Editing a minibinder against a DUF5666 domain-containing protein

The target was a DUF5666 domain-containing protein from Pseudomonadota.

Target sequence: MSLRSTAILVAALAIAAGTATAWAHHGWSWAEAEQMQLRGVVKQVQIAPPHPWLDVQTADDGLWRVELGNPSQTQRAGFVEGSAKPGDAVVATGNRSQDRAEKRMKAVQISVGGKTYDIYPERIRR

Starting binder: SDERIERRMERLREDPGMSVEELRRLVAVAIEGAEGDEERRRRVKERLNRMLDRLQEEREREQQ

Here is the predicted structure of the unmutated complex.
Amino acid sequence: MSLRSTAILVAALAIAAGTATAWAHHGWSWAEAEQMQLRGVVKQVQIAPPHPWLDVQTADDGLWRVELGNPSQTQRAGFVEGSAKPGDAVVATGNRSQDRAEKRMKAVQISVGGKTYDIYPERIRR
Amino acid sequence: SDERIERRMERLREDPGMSVEELRRLVAVAIEGAEGDEERRRRVKERLNRMLDRLQEEREREQQ
Repeated sequence: MSLRSTAILVAALAIAAGTATAWAHHGWSWAEAEQMQLRGVVKQVQIAPPHPWLDVQTADDGLWRVELGNPSQTQRAGFVEGSAKPGDAVVATGNRSQDRAEKRMKAVQISVGGKTYDIYPERIRR
Repeated sequence: SDERIERRMERLREDPGMSVEELRRLVAVAIEGAEGDEERRRRVKERLNRMLDRLQEEREREQQ
């Protein structure tokens, strides 16, 4: 009983949030790559080599793997252990995988824990 | 890999392991990023938070 109520609520949350966060995949300046914004809650963090990443649970689009820069680039941006924790709200801007079945993005900028980190400052669009 | 990610998504759907507090944060960040009418966003957020209030009450009763 309660498990079915929880599943129905989670599904309703995903549907409702999805209609509120529509963003276009076309019309932007990149020929073959789109920058997109992803909003969610951090579920897992890895800050170790070879590539730091976050798992981010979205309201309407499942679980995403958000990859940061290589270790030196990520550290140079100021993103270190403790910068993000499970449960933190997060906003990531970056470029998604060309494989549309794969929910994976490479972040150029991420906001979490009250701070904004410019992972690839030269790629941040204005 | 892709199979691993898909399996995670299916497990999350079958076993929704998010706390109510995490769900509230998710609602807040998702609604703040939504475009469109501010009043509509506010009403949707209120509706979602009321659903979460009921979920929290249901989970608390099951723990008694």

All structures and outcomes below are computed predictions, untested by experiment.

The first design carried L12I/E35D, and one would expect it to bind about as tightly as the starting binder. In helix 1, L12 had grazed target Q57, whereas I12 made no lasting contact. Loop position 35 engaged the target with neither acidic side chain. The binder shifted on the target, but these conservative edits apparently had little to gain or lose. The starting binder remained the parent sequence, the best design so far and the basis for further edits.

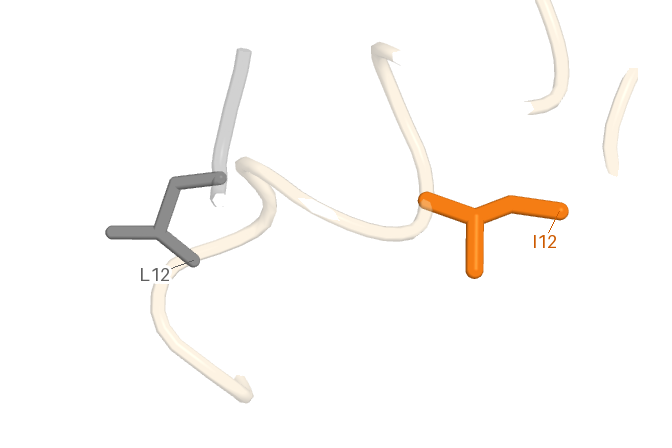
L12I, with the old binder laid onto the new pose, the old side chain gray and the new one orange; target residues, blue in close-ups, are too distant to be drawn here. Each close-up shows one of several predicted models, with close polar atoms joined by dashes; the text follows the consensus of the predictions, so the two can differ.

The R8N design was set against the parent sequence, and its predicted binding was superior. R8, in helix 1, had made no stable contact. With the binder repositioned, N8 hydrogen-bonded to the backbone of target A59 and rested against A59 and D60. The short amide of asparagine probably suited this target loop better than a long, flexible arginine. The edit was carried forward.

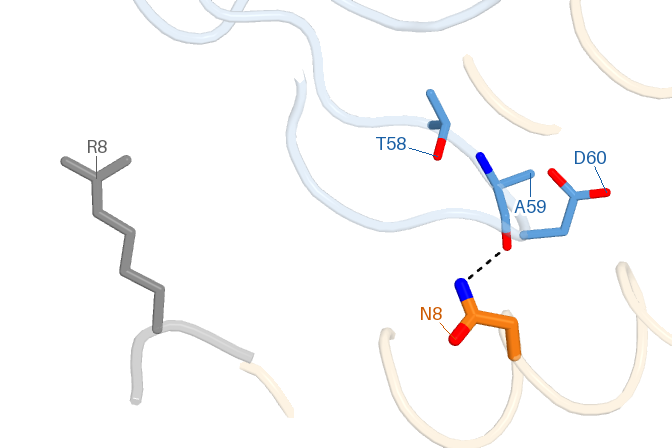
R8N beside target T58, A59 and D60, with the old binder laid onto the new pose.

Carrying A30S/R41K, the binder improved on the parent sequence in modelled binding. In helix 2, A30 had brushed target A59, and S30 lightly touched target R39 as well. Binder position 41, in helix 3, had no regular partner before or after. These contacts did not explain the gain or show which edit supplied it. Both were kept.

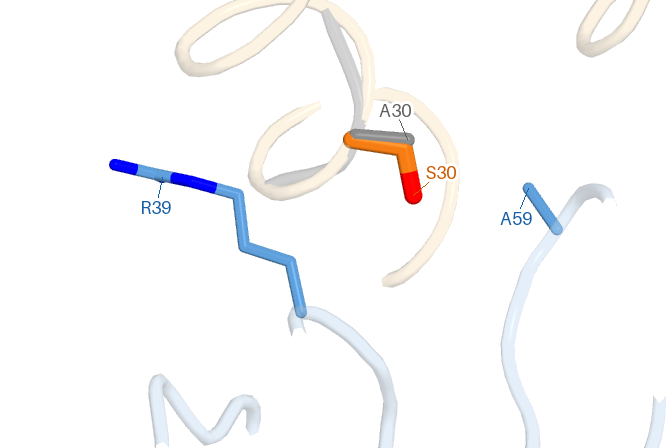
A30S with target R39 and A59.

Computed scoring of N8R placed it far below the parent sequence. In the parent, N8 lay against target D60 and hydrogen-bonded to that residue's backbone. With arginine restored, the binder could not be placed reliably on the target. Both directions of this single edit thus favored asparagine, suggesting that a compact hydrogen-bonding group mattered more here than a positive charge near the acidic D60. N8 stayed.

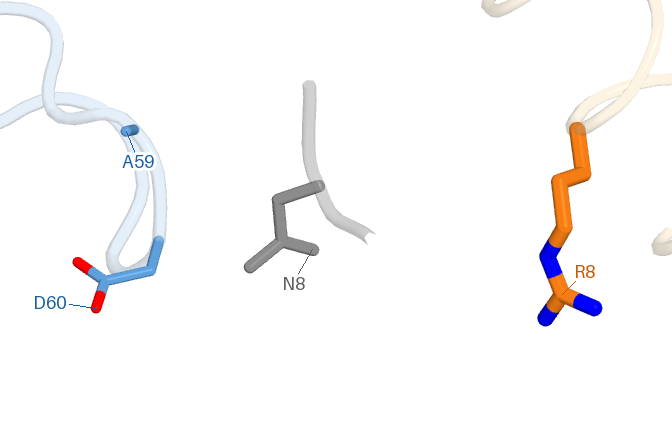
N8R laid onto the parent's pose, near target A59 and D60.

Predicted binding after D2L/G17N was better than that of the parent sequence. Position 2, in helix 1, formed no persistent contact as either residue. Loop residue 17 hydrogen-bonded to target K43 through its own backbone both before and after, while binder R4 newly settled against target D60. Asparagine may have restrained a loop that glycine left flexible, but the contacts gave no clear explanation and the edits were not tried separately. Both entered the parent sequence.

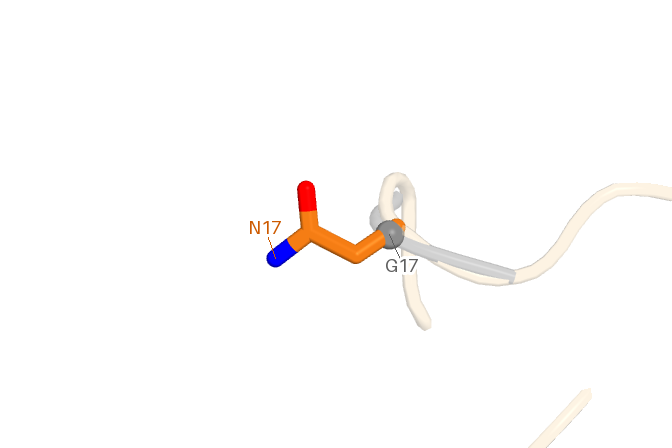
G17N, with no target residue near enough to be drawn.

One would expect the next design, R4K/M18W/G33V, to bind much more weakly than the parent sequence. R4 had leaned on target D60 and hydrogen-bonded to its backbone, loop residue M18 had lain against target K43 and Q57, and G33 in helix 2 had skimmed target R39. No dependable binding arrangement emerged after the edits. Tryptophan and valine could have crowded the interface, and lysine might not have reproduced arginine's hydrogen bond. None was kept.

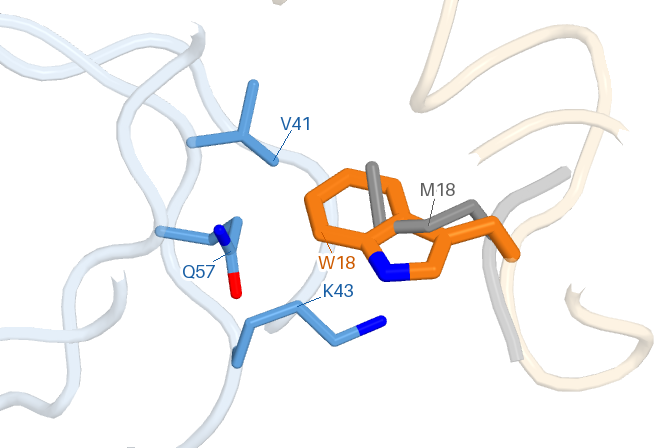
M18W with target V41, K43 and Q57.

Set against the parent sequence, L26E/E32L was far inferior in predicted binding. Both positions lay in helix 2, where L26 had covered target G40, V41, Q57, T58 and A59, and E32 had formed a salt bridge with target R39. The new design's placement was uncertain. It put a charge where leucine had been sheltered against the target and removed one that had a partner, either of which could have been costly. The pair was discarded.

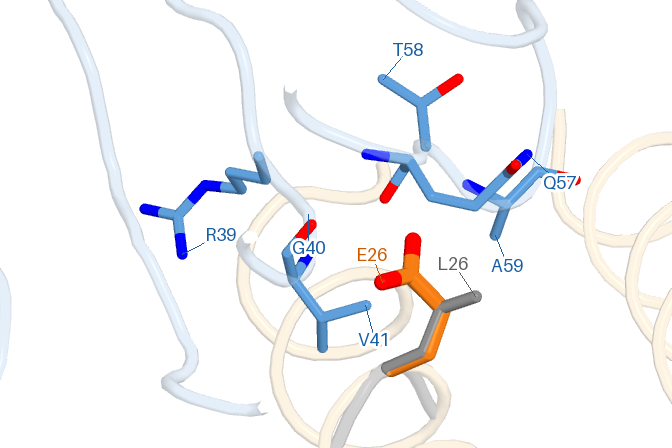
L26E laid onto the parent's pose, among target R39, G40, V41, Q57, T58 and A59.

With I5M/E22K/R25N, the binder was severely impaired in modelled binding relative to the parent sequence. In helix 1, I5 had contacted target A59 and D60, but M5 reached only A59. In helix 2, K22 still touched target G87 but lacked the salt bridge from E22 to target K43, while N25 preserved the hydrogen bond from R25 to the G87 backbone. Binder N17 and M18 also lost hold of K43, although the backbone of binder S1 gained a hydrogen bond to target D60. Repulsion between the two lysines was a plausible cause, though not an isolated one. The parent sequence stood.

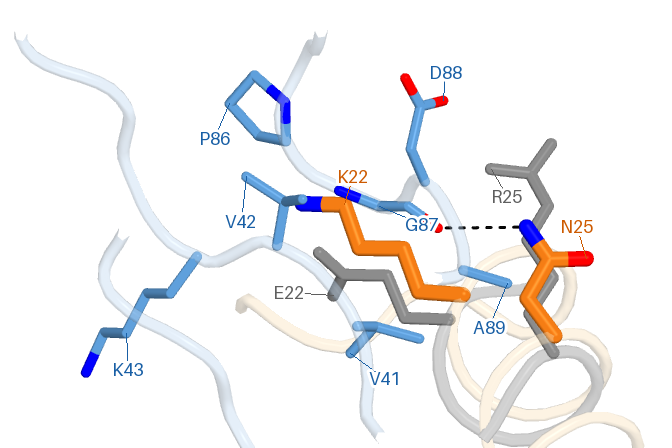
E22K and R25N with target residues including K43, G87 and D88.

Scoring of V29E put its predicted binding far below that of the parent sequence. V29, in helix 2, had nestled against target R39, G40 and A89, with a hydrogen bond from its backbone to R39. E29 kept the A89 contact and formed a salt bridge with R39, but the other contacts disappeared, as did the bridge from binder E32 to R39. The edit apparently traded one salt bridge for another while sacrificing a close nonpolar fit on the target's strands. Valine was retained.

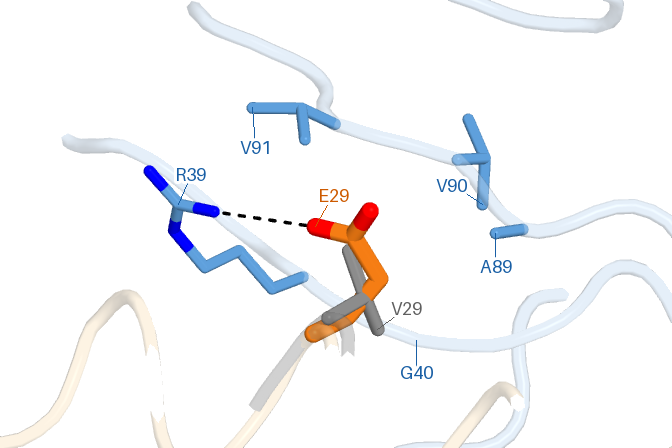
V29E with target R39, G40, A89, V90 and V91.

Computed binding after N17H/L26G was much worse than that of the parent sequence. N17 had supplied a backbone hydrogen bond to target K43, and L26 had spanned the target patch around V41 and A59. The edited binder found no convincing position. Histidine can offer the same backbone groups, whereas glycine removes the side chain and tends to destabilize helices, so L26G was the likelier cause. Neither edit was adopted.

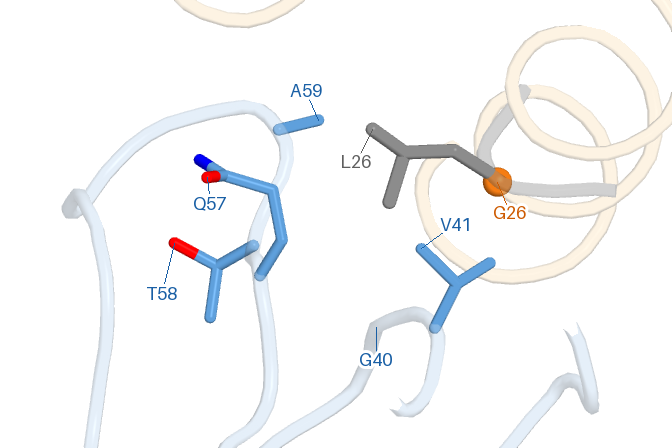
L26G laid onto the parent's pose, facing target G40, V41, Q57, T58 and A59.

The L12F/E57P design would be expected to bind far more weakly than the parent sequence. L12 had made glancing contact with target Q57, T58 and A59, while the binder's own E57, in helix 3, had no stable target partner. No trustworthy complex was obtained. The aromatic ring might have been too bulky, or proline might have disrupted helix 3. Both edits were dropped.

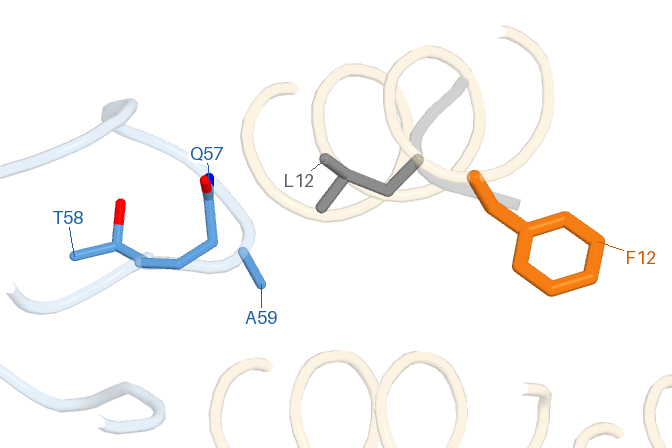
L12F laid onto the parent's pose, beside target Q57, T58 and A59.

When E10Q/L12F was compared with the parent sequence, its predicted binding was far inferior. E10, in helix 1, had no lasting target contact to lose, yet the binder again lacked a reliable placement. Since this happened without the proline, suspicion fell on the shared L12F: the light touch of leucine on target Q57 to A59 may have left too little room for a rigid ring. The parent sequence was unchanged.

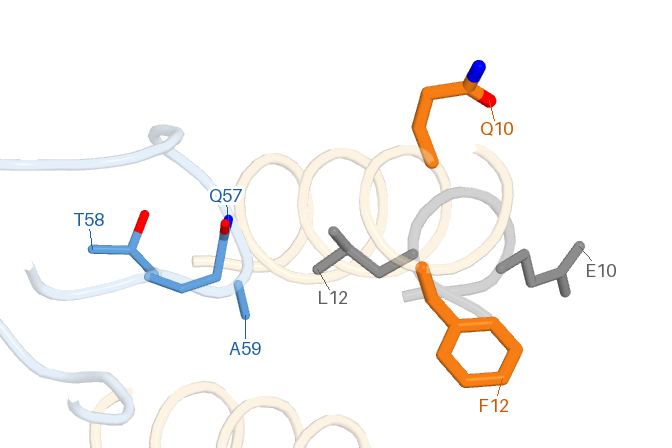
L12F and E10Q laid onto the parent's pose, with target Q57, T58 and A59.

Carrying R25E/L26I, the binder was greatly impaired in computed binding relative to the parent sequence. E25 rested on target A89 instead of hydrogen-bonding to the G87 backbone, and I26 kept only V41 and A59 of leucine's target patch. Binder L12 pressed closer to target A59, but binder E22 and V29 lost contact with target G87 and A89, respectively. Glutamate cannot replace arginine as a hydrogen-bond donor, and isoleucine branches nearer the backbone than leucine, so either could have spoiled the fit. Neither was kept.

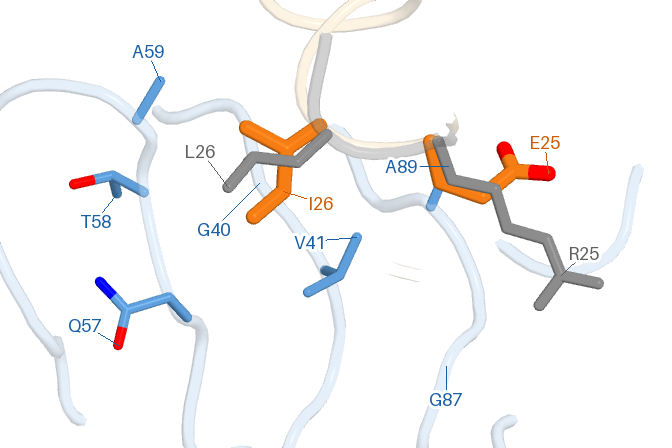
L26I and R25E with target residues including V41, A59, G87 and A89.

Computed scoring placed R13A/M18V below the parent sequence. Position 13, in helix 1, made no steady contact in either form. M18 had stretched across target K43 and Q57, whereas V18 only grazed K43. Binder N17 lost its hydrogen bond to K43, although binder E22 gained contact with target V41. Valine was probably too short to stand in for methionine, and the design was set aside.

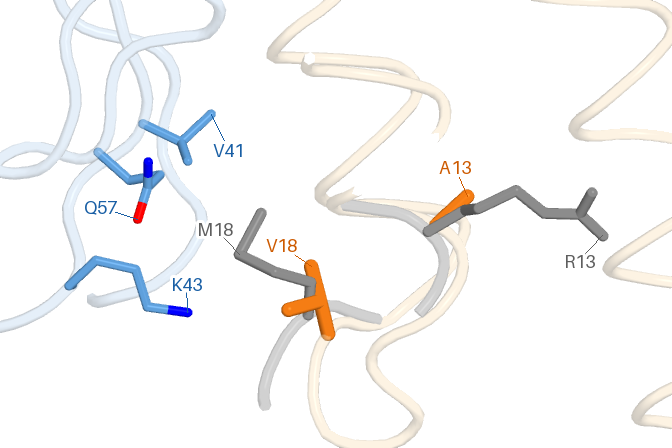
M18V and R13A with target V41, K43 and Q57.

Predicted binding after I5T/M9I/R13A was better than that of the parent sequence. I5 had lain against target A59 and D60; T5 kept the D60 contact and added a hydrogen bond to it. One turn along helix 1, I9 sat against A59, which M9 had scarcely reached, while A13 stayed uninvolved. Binder N8 exchanged a hydrogen bond to the A59 backbone for one to D60, and binder R25 gained a salt bridge with target D88. Binder R4 and L26 ceased packing against target D60 and Q57, respectively. A hydroxyl beside aspartate and a nonpolar group beside alanine plausibly matched the target loop better, though no single edit could be credited. All three were carried forward.

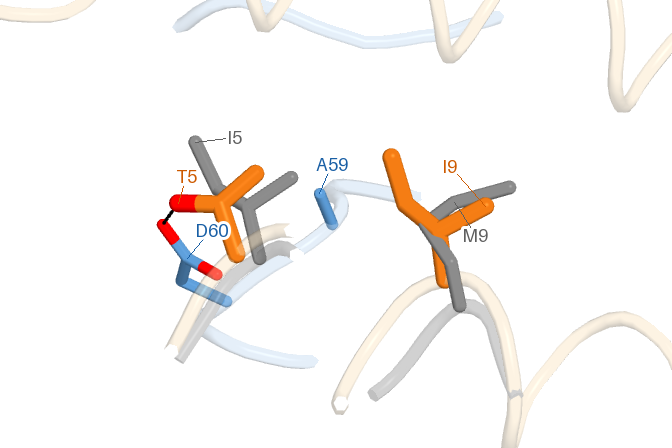
I5T and M9I with target A59 and D60.

One would expect M18A/E22A/R25Y to bind much more weakly than this parent sequence. M18 had contacted target K43 and Q57, E22 had paired with K43, and R25 had engaged target G87 and D88. The edits removed the charges behind both salt bridges and most of the methionine side chain, which probably explained why no well-defined complex emerged. They were not adopted.

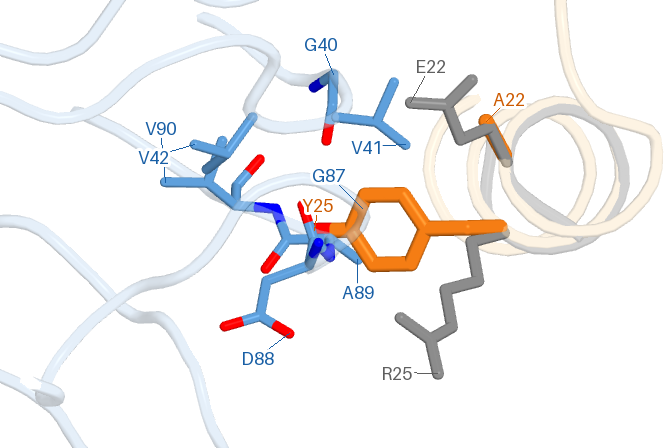
R25Y and E22A laid onto the parent's pose, with target residues including V41, G87, D88 and A89.

The best design overall carried D2L/I5T/R8N/M9I/R13A/G17N/A30S/R41K. Its predicted binding was far better than that of the starting binder, and its interface was modelled with confidence.

Final binder: SLERTERNIERLAEDPNMSVEELRRLVAVSIEGAEGDEERKRRVKERLNRMLDRLQEEREREQQ

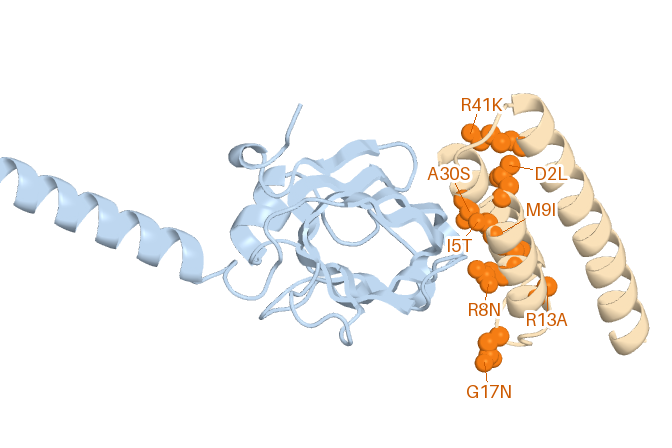
The whole final complex, with the target pale blue, the binder pale orange and side chains that differ from the start as orange spheres.

Against this target, the predictions favored a nonpolar center on binder helix 2, with leucine at 26 over target G40, V41, T58 and A59, and valine at 29 against target R39, G40 and A89. Complementary charges surrounded it: binder E22 for target K43, binder E32 for target R39, and binder R25 for target D88 and the G87 backbone. Helix 1 best met the target's A59 and D60 with short hydrogen-bonding side chains at 5 and 8 and an aliphatic one at 9, although only asparagine at 8 was supported by single edits. The binder loop contributed a backbone hydrogen bond from 17 to target K43 and a long, flexible methionine at 18.

The predictions argued most directly against arginine at binder position 8 and glutamate at 29. With less certainty, because the edits came in groups, they also disfavored replacing L26, even with isoleucine, placing phenylalanine at 12, making 18 shorter or bulkier, and removing or reversing the charges at 22, 25 and 32.